# Editing a nanobody against a heavy metal transporter

The target, a Leptotrichiaceae heavy metal transporter or possibly one domain of it: MKKIVGIEGMSCSHCAKKVEDAFYELPETENVKVNLDDKNAEIEFSSDIDDKIISDLIKSAGYTVTCIKNA

The starting nanobody: QVQLQESGGGLVQAGDSLRLSCAASGRNFSELAMGWFRQAPGKEREFVAASGLITRYADSVKGRFTISRNNAKNTVYLQMNSLKPEDTAVYYCVALVRLYGPGGSTYGKEDYWGQGTQVTVSS

The predicted pose of the binder on its target:
Amino acid sequence: MKKIVGIEGMSCSHCAKKVEDAFYELPETENVKVNLDDKNAEIEFSSDIDDKIISDLIKSAGYTVTCIKNA
Amino acid sequence: QVQLQESGGGLVQAGDSLRLSCAASGRNFSELAMGWFRQAPGKEREFVAASGLITRYADSVKGRFTISRNNAKNTVYLQMNSLKPEDTAVYYCVALVRLYGPGGSTYGKEDYWGQGTQVTVSS
């Protein structure tokens, strides 16, 4: 299952790494692609995951989720 | 690369408490996202709890189970209170290790699993 997560506050490659590291803490995460220009990340999950978990995760990493879309 | 050893399982009665421990070796423990999964006979392995950037619990254990860790001892714990027969399972400790590519970006993870410890809750 693939989700596209809008993320406010990512301005550099260091920010992309923090977001990648955060998502890879989830057992469900299979792949992460951060798109700095589009201000989003594309995540492949092995199973469905509650959007609140994603929001809490990204907030704890220091950023804000703007939207979550199923792709 | 990472070795995990669970302990603390056993046979208890409904309503009892039990504390599981998982000792990790082979890597910087403080860098590891740690968690617990369980598998009942004839069922798929299911998520129980995780400790990392956030703390997560499966809905079925919220309010009864608490995950904690002691980085000085390289150990993660699962305190299980108000146990029910439905909690009967083999409990596995899991460590998630990030994989880094050129330039330091994170491109994946590896899962390391312990051998499991049996928890049996009789009614």
């Amino acid at each position: 299952m693939k989700k596209i997560v809008g993320i406010e506050g990512m301005s550099c490659s260091h920010c992309a790494k923090k977001v990648e590291d955060a998502f890879y803490e989830l057992p469900e995460t299979e792949n992460v692609k951060v798109n700095l220009d589009d201000k989003n990340a594309e995540i492949e999950f092995s199973s469905d995951i509650d959007d609140k978990i994603i929001s809490d995760l990204i907030k704890s990493a220091g950023y804000t989720v703007t939207c979550i879309k199923n792709a | 690369q990472v070795q995990l050893q669970e302990s603390g399982g056993g046979l208890v009665q409904a309503g009892d408490s039990l504390r599981l421990s998982c000792a990790a070796s082979g890597r910087n423990f403080s860098e590891l996202a740690m968690g617990w999964f369980r598998q009942a006979p004839g069922k798929e392995r299911e998520f129980v709890a995780a400790s990392g950037l956030i703390t997560r619990y499966a809905d079925s254990v919220k309010g009864r189970f608490t995950i904690s860790r002691n980085n000085a001892k390289n150990t993660v714990y699962l305190q299980m209170n108000s146990l029910k027969p439905e909690d009967t399972a083999v409990y596995y400790c899991v460590a998630l290790v990030r994989l880094y590519g050129p330039g330091g970006s994170t491109y994946g993870k590896e899962d390391y699993w312990g051998q499991g410890t049996q928890v049996t809750v009789s009614s």

The site spans two helical stretches of the target, Lys17 to Glu25 and Ile53 to Ala61, plus the loop from Leu26 to Thr29. It mixes acidic side chains with nonpolar ones such as Pro27 and Leu57. The nanobody meets it mainly through its CDR2 and CDR3 loops. Numbering is sequential along each chain, with no antibody scheme applied.

However plausible they look, all structures and binding effects here are computed, not measured. Each variant is built on the current lead, the best design so far, and compared with it.

## Gly103→Tyr/Lys109→Arg

Does Gly103→Tyr/Lys109→Arg give better affinity than the starting design has? Yes, predicted affinity improves.

Both positions lie in CDR3. Lys109 hydrogen-bonds to the backbone of the target's Pro27 and Thr29. Arginine keeps those bonds and adds the backbone of Tyr24 and Leu26, as suits a broad group rich in hydrogen-bond donors. Position 103 makes no lasting contact before or after. Arginine is the likelier contributor, though the edits are not tested apart. Both go forward in the new lead.

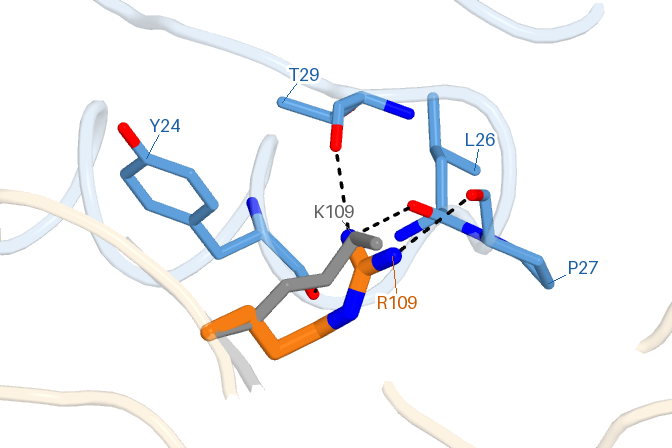
Lys109→Arg beside target Tyr24, Leu26, Pro27 and Thr29, with the old side chain gray, the new one orange and target residues blue. Throughout, dashed lines are the polar contacts of just the one model drawn; the discussion ignores those that don't recur across predictions.

## Arg98→Phe/Gly108→Val

Does Arg98→Phe/Gly108→Val weaken or strengthen the association? It is predicted to weaken it sharply.

In CDR3, Arg98 forms salt bridges with the target's Asp21 and Glu25, while Gly108 only grazes its Tyr24. The variant has no reliable bound pose. Placing an uncharged ring among acids could be responsible, as could replacing a flexible glycine with valine.

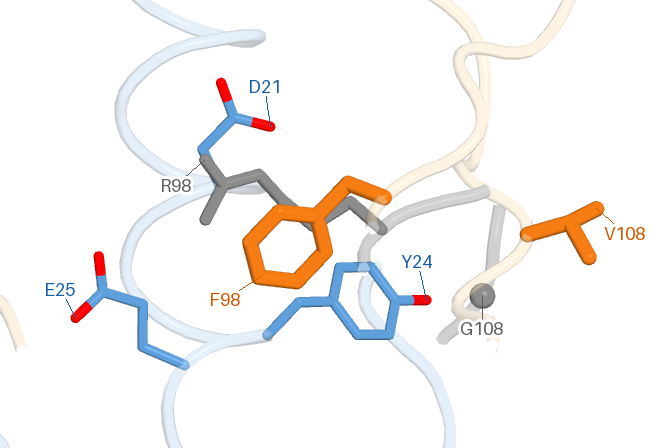
Arg98→Phe/Gly108→Val with target Asp21, Tyr24 and Glu25.

## Gly52→Arg

If the current lead acquires Gly52→Arg, which way would binding move? Far downward, by prediction.

Gly52 in CDR2 just brushes the target's Glu25, and arginine makes a salt bridge to it. However, the binder's Arg98 and Tyr107 lose hydrogen bonds to the target's Asp21 and Tyr24, respectively. The added bulk may disturb the fit by more than the charge pair repays.

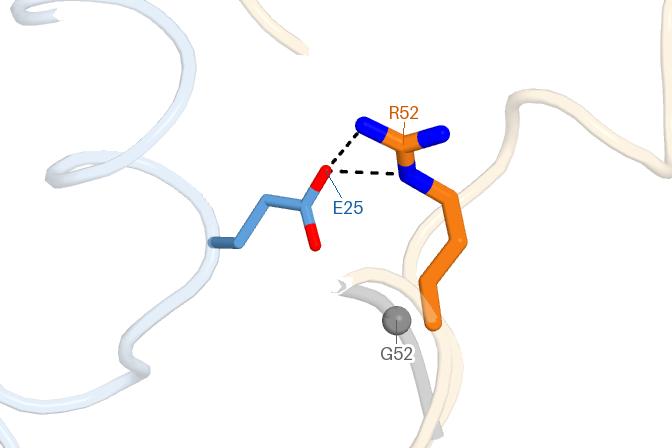
Gly52→Arg with target Glu25.

## Glu31→Gln

What does Glu31→Gln do to binding? Nothing notable; predicted binding holds steady.

Neither side chain at this CDR1 position stays in contact with the target, which may be why removing the charge matters little. Elsewhere, the binder's Arg56 picks up contact with target Leu26. The lead keeps Glu31.

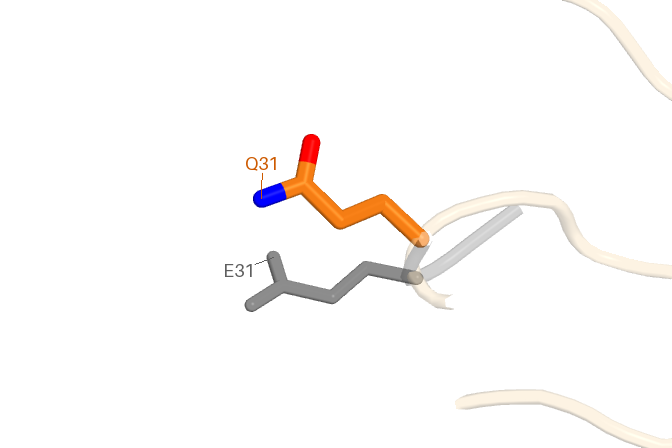
Glu31→Gln, with no target residue near enough to draw.

## Arg98→Tyr/Tyr107→Phe

Is Arg98→Tyr/Tyr107→Phe a poorer binder than the current lead? Yes, it is predicted to be much poorer.

Tyr98 lies against the target's Asp21, Tyr24 and Glu25 and makes hydrogen bonds there, but it cannot form arginine's salt bridges. Phe107 preserves the binder's backbone hydrogen bond to Tyr24. The missing charge is the natural suspect, although losing the hydroxyl at 107 may also matter.

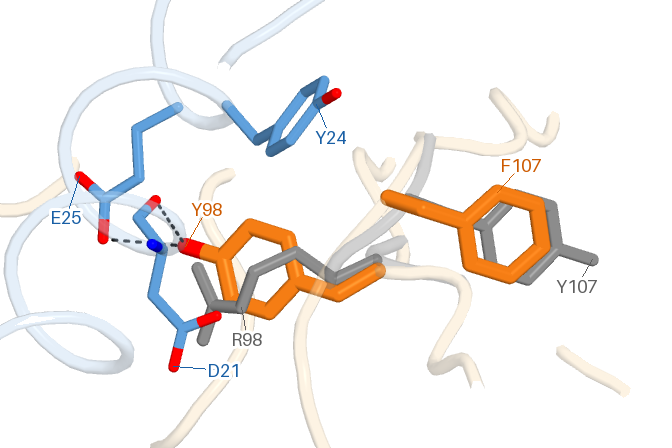
Arg98→Tyr/Tyr107→Phe with target Asp21, Tyr24 and Glu25.

## Leu53→Val

With Leu53→Val, does the binder become less sticky toward the target? Yes, far less sticky in the prediction.

The binder's Leu53, in CDR2, spans both target helices, touching Ala22, Glu25, Leu57 and Ser60. Valine keeps the backbone hydrogen bond to Glu25 but loses the one to Ser60 and no longer reaches Ala22. It seems too short to fill the space.

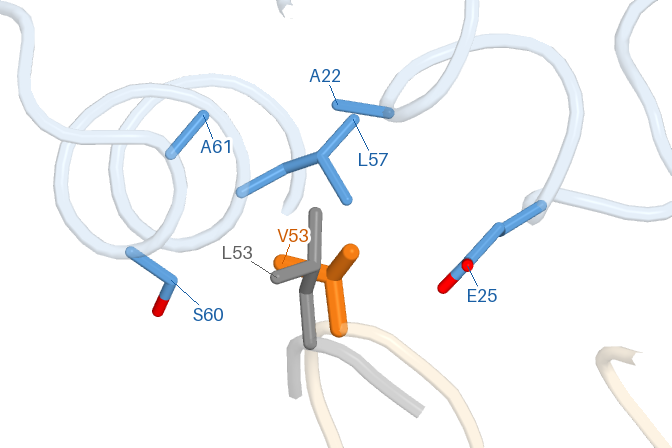
Leu53→Val with target Ala22, Glu25, Leu57, Ser60 and Ala61.

## Arg109→Leu

Does Arg109→Leu improve on the current lead's affinity? No, computed affinity is poorer.

Leucine's side chain cannot donate hydrogen bonds to the target backbone around Pro27, and it makes no persistent contact at all. The binder's Arg98 and Thr106 also lose polar contacts, suggesting that Arg109 helps hold the rest of CDR3 in place.

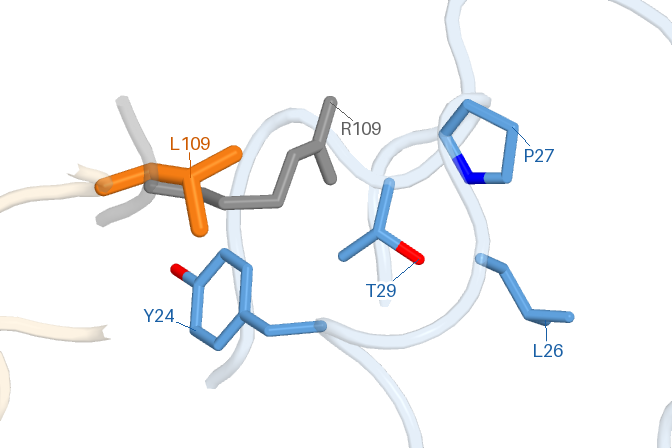
Arg109→Leu with target Tyr24, Leu26, Pro27 and Thr29.

## Leu32→Thr

Does Leu32→Thr weaken or strengthen the association? It strengthens the modelled association.

This CDR1 position has no stable contact with the target as either leucine or threonine, so the contacts do not explain the gain. An effect on loop shape is possible. Thr32 joins the lead.

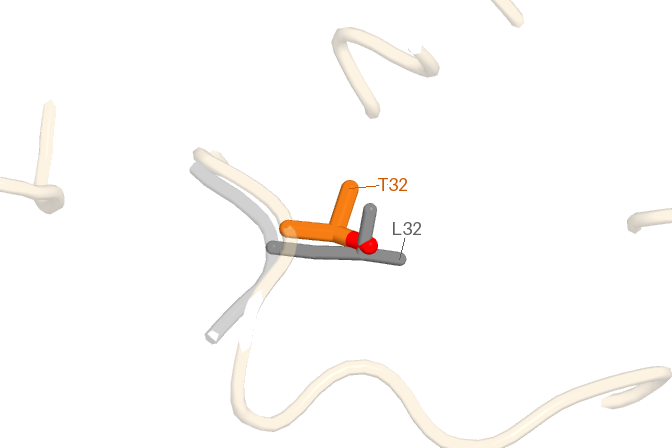
Leu32→Thr, with no target residue close enough to show.

## Thr106→Ser

Were the current lead to acquire Thr106→Ser, where would binding go? Upward, according to the prediction.

Thr106 in CDR3 hydrogen-bonds to the target's Glu20 and Asp21 and rests on Tyr24. The smaller serine bonds only to Glu20, and its neighbors rearrange. The binder's Tyr100 gains hydrogen bonds to target Lys17 and Asp21, while Arg98 trades its Glu25 salt bridge for one with Glu20. Arg98 also loses its bond to the Asp21 backbone, and Tyr107 its bond to Tyr24.

Dropping a methyl group may let the loop settle more favorably along the helix. Ser106 is carried forward.

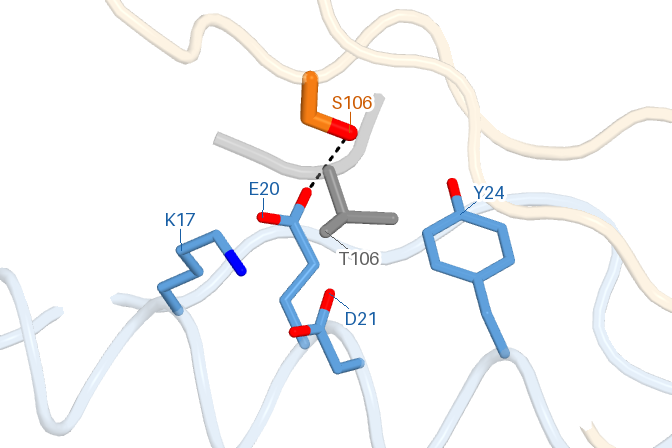
Thr106→Ser with target Lys17, Glu20, Asp21 and Tyr24.

## Gly108→Asp

What does Gly108→Asp do to binding? It weakens predicted binding.

Like glycine, aspartate only skims the target's Tyr24. Meanwhile, the binder's Ser106 loses its bond to target Glu20, and Leu53 slips off target Ala61. The loop may need glycine's flexibility, and a negative charge may be unwelcome near this acidic surface.

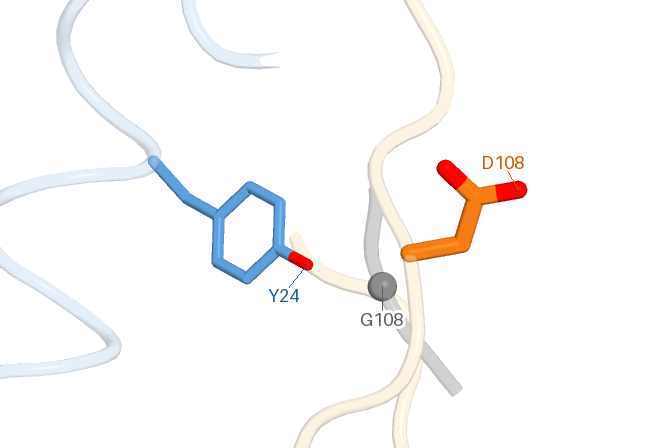
Gly108→Asp with target Tyr24.

## Leu53→Pro

Is Leu53→Pro a poorer binder than the current lead? Yes, far poorer by prediction.

Leucine now touches the target's Ala22, Glu25, Leu57, Ser60 and Ala61, and its backbone bonds to Glu25. With proline, no dependable pose emerges. Proline lacks both leucine's reach and a backbone NH, and either loss could undermine this contact.

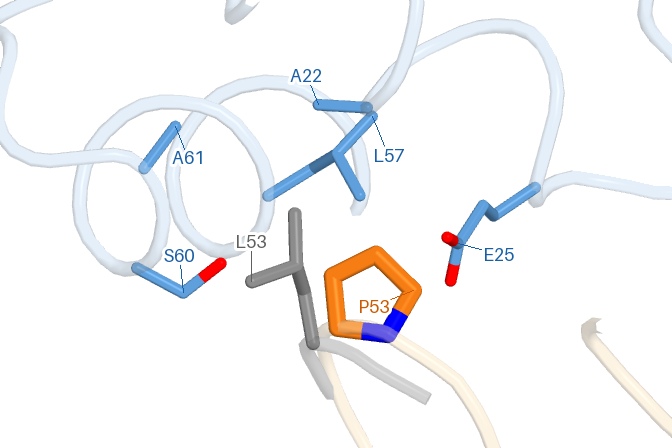
Leu53→Pro with target Ala22, Glu25, Leu57, Ser60 and Ala61.

## Leu96→Ile

Does Leu96→Ile make the binder less sticky? Yes, it is expected to be much less sticky.

At the base of CDR3, both isomers sit against the target's Glu25 and Pro27. The losses appear elsewhere: framework Phe47 leaves target Pro27, and the binder's Arg98 and Ser106 both lose their links to Glu20. Branching closer to the backbone may shift these neighbors.

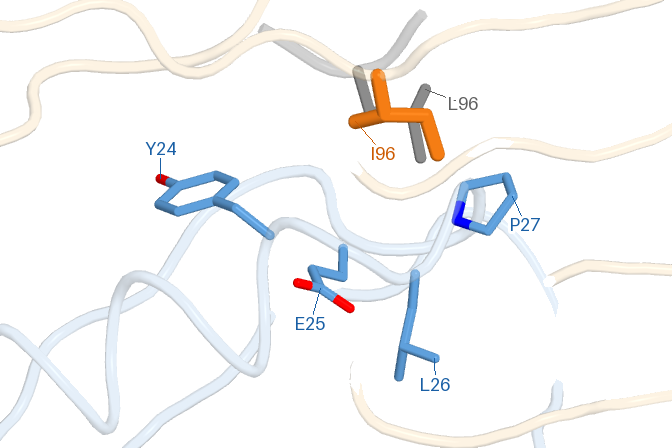
Leu96→Ile with target Tyr24, Glu25, Leu26 and Pro27.

## Arg98→Ile/Arg109→Met

Does Arg98→Ile/Arg109→Met offer better affinity than the current lead? No, predicted affinity falls steeply.

Ile98 still touches the target's Asp21 and Tyr24, but the salt bridges to Glu20 and Asp21 vanish. Met109 keeps only contact with Pro27, forfeiting the hydrogen bonds to the target backbone. The binder's Ser106 and Tyr107 gain contacts, while Phe47, Leu53 and Leu96 lose some. Nonpolar bulk seems a poor substitute for arginine, though the blame cannot be divided between the edits.

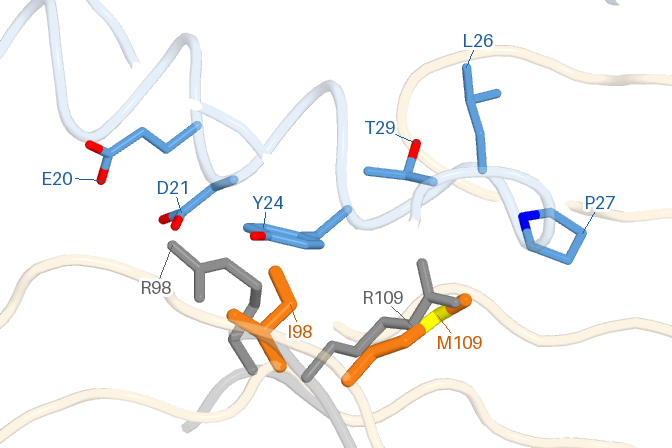
Arg98→Ile/Arg109→Met with target Glu20, Asp21, Tyr24, Leu26, Pro27 and Thr29.

## Arg56→Leu

Does Arg56→Leu weaken or strengthen the association? It greatly weakens the computed association.

The binder's Arg56, in CDR2, lies against the target's Leu26 and Ile53 and forms a salt bridge with Glu28. Leucine could offer nonpolar contact but no charge, and the variant finds no convincing pose.

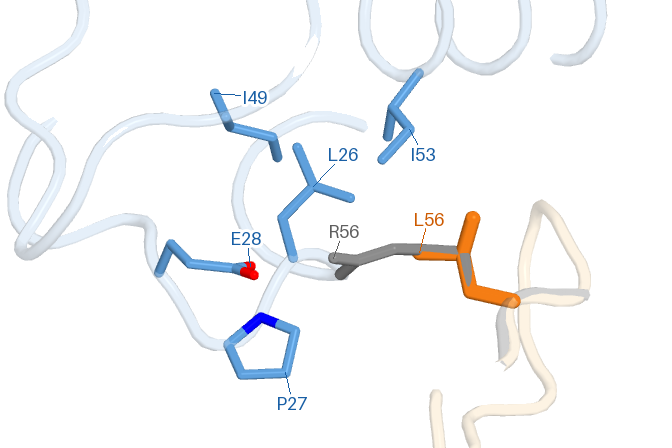
Arg56→Leu, laid onto the earlier design's pose, with target Leu26, Pro27, Glu28, Ile49 and Ile53.

## Arg56→Ile

If the current lead takes Arg56→Ile, which way would binding move? Sharply downward, the prediction says.

Isoleucine also leaves the pose uncertain. Two differently shaped nonpolar replacements fare alike, suggesting that this position needs arginine's length, its charge pairing with target Glu28, or both.

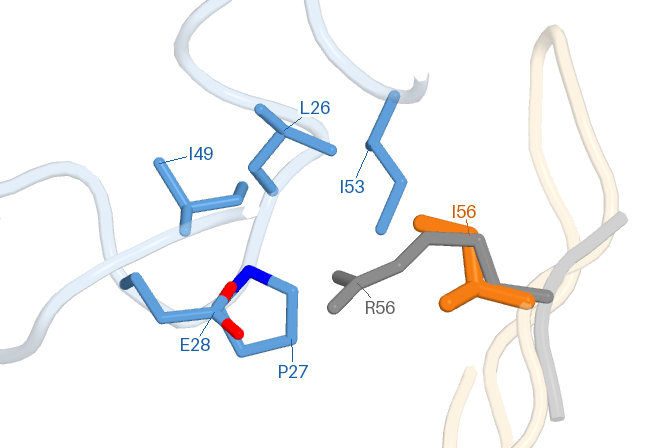
Arg56→Ile with target Leu26, Pro27, Glu28, Ile49 and Ile53.

## Leu53→Phe/Gly108→Leu

What does Leu53→Phe/Gly108→Leu do to binding? It weakens predicted binding severely.

The binder's Phe53 stays on the target's Ala22 and Glu25 but loses Leu57, Ser60 and Ala61, so it no longer bridges the helices. Leu108, like glycine, hardly meets target Tyr24. The ring probably fits poorly, but replacing Gly108 could contribute too.

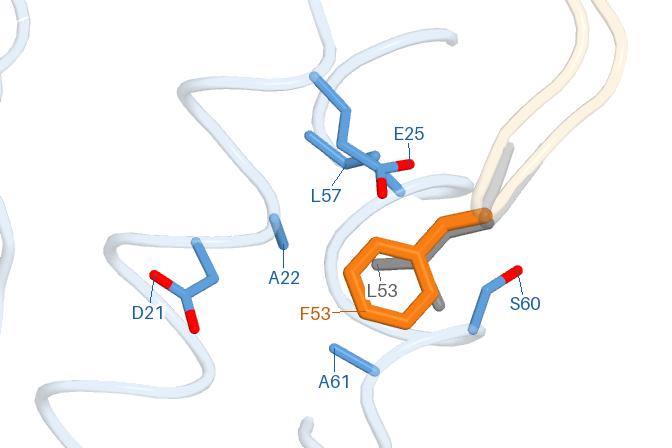
Leu53→Phe with target Asp21, Ala22, Glu25, Leu57, Ser60 and Ala61.

## Arg98→Asn

Is Arg98→Asn a poorer binder than the current lead? Yes, it is modelled as poorer.

Asparagine hydrogen-bonds to the target's Asp21 and touches Tyr24, but the salt bridges to Glu20 and Asp21 are gone. The binder's Tyr100, Ser106 and Arg109 also lose hydrogen bonds, though Leu53 gains one to target Ser60. Made alone, this edit supports the inference that position 98 needs a long, positive side chain.

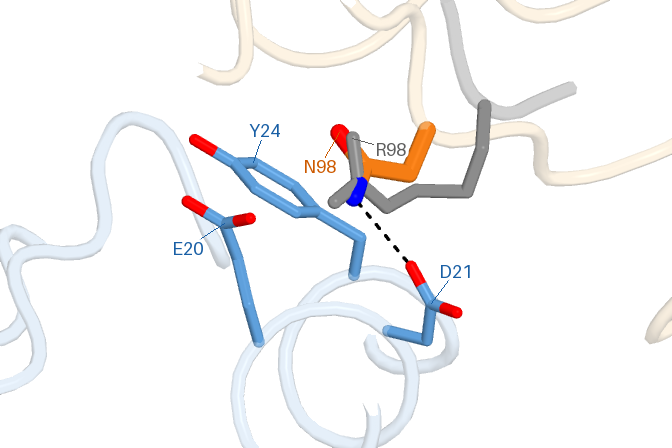
Arg98→Asn with target Glu20, Asp21 and Tyr24.

## What this target wants

The best design carries Leu32→Thr/Gly103→Tyr/Thr106→Ser/Lys109→Arg. It has a confidently modelled interface and is predicted to bind far better than the start.

Its sequence: QVQLQESGGGLVQAGDSLRLSCAASGRNFSETAMGWFRQAPGKEREFVAASGLITRYADSVKGRFTISRNNAKNTVYLQMNSLKPEDTAVYYCVALVRLYGPYGSSYGREDYWGQGTQVTVSS

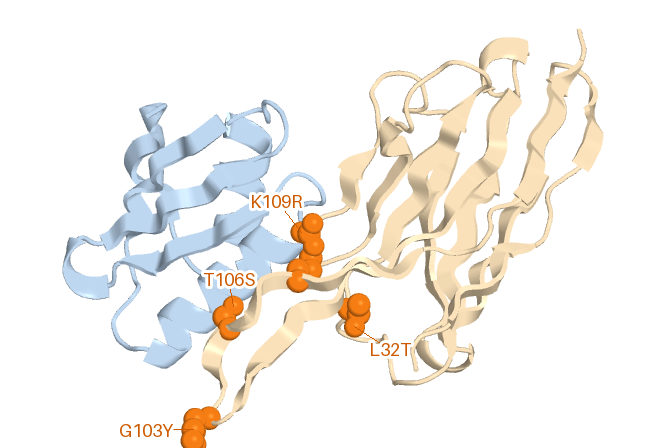
The whole final complex, with the target pale blue, the binder pale orange and side chains that differ from the start as orange spheres.

The predictions favor three binder arginines: Arg56 paired with the target's Glu28, Arg98 facing Glu20 and Asp21, and Arg109 bonding to the backbone from Tyr24 to Thr29. They also favor leucine's particular shape at binder position 53, between the helices, and at 96, which joins framework Phe37 and Phe47 against target Pro27.

Small residues are preferred at several binder positions: glycine at 52 and 108, and serine at 106, which accompanies Tyr100 reaching the target's Lys17 and Asp21. Threonine at 32 is favored for reasons the contacts do not reveal.

The predictions argue against neutralizing those arginines, reshaping those leucines or adding side chains at those glycines. Even a new salt bridge can be a poor trade when existing contacts give way around it.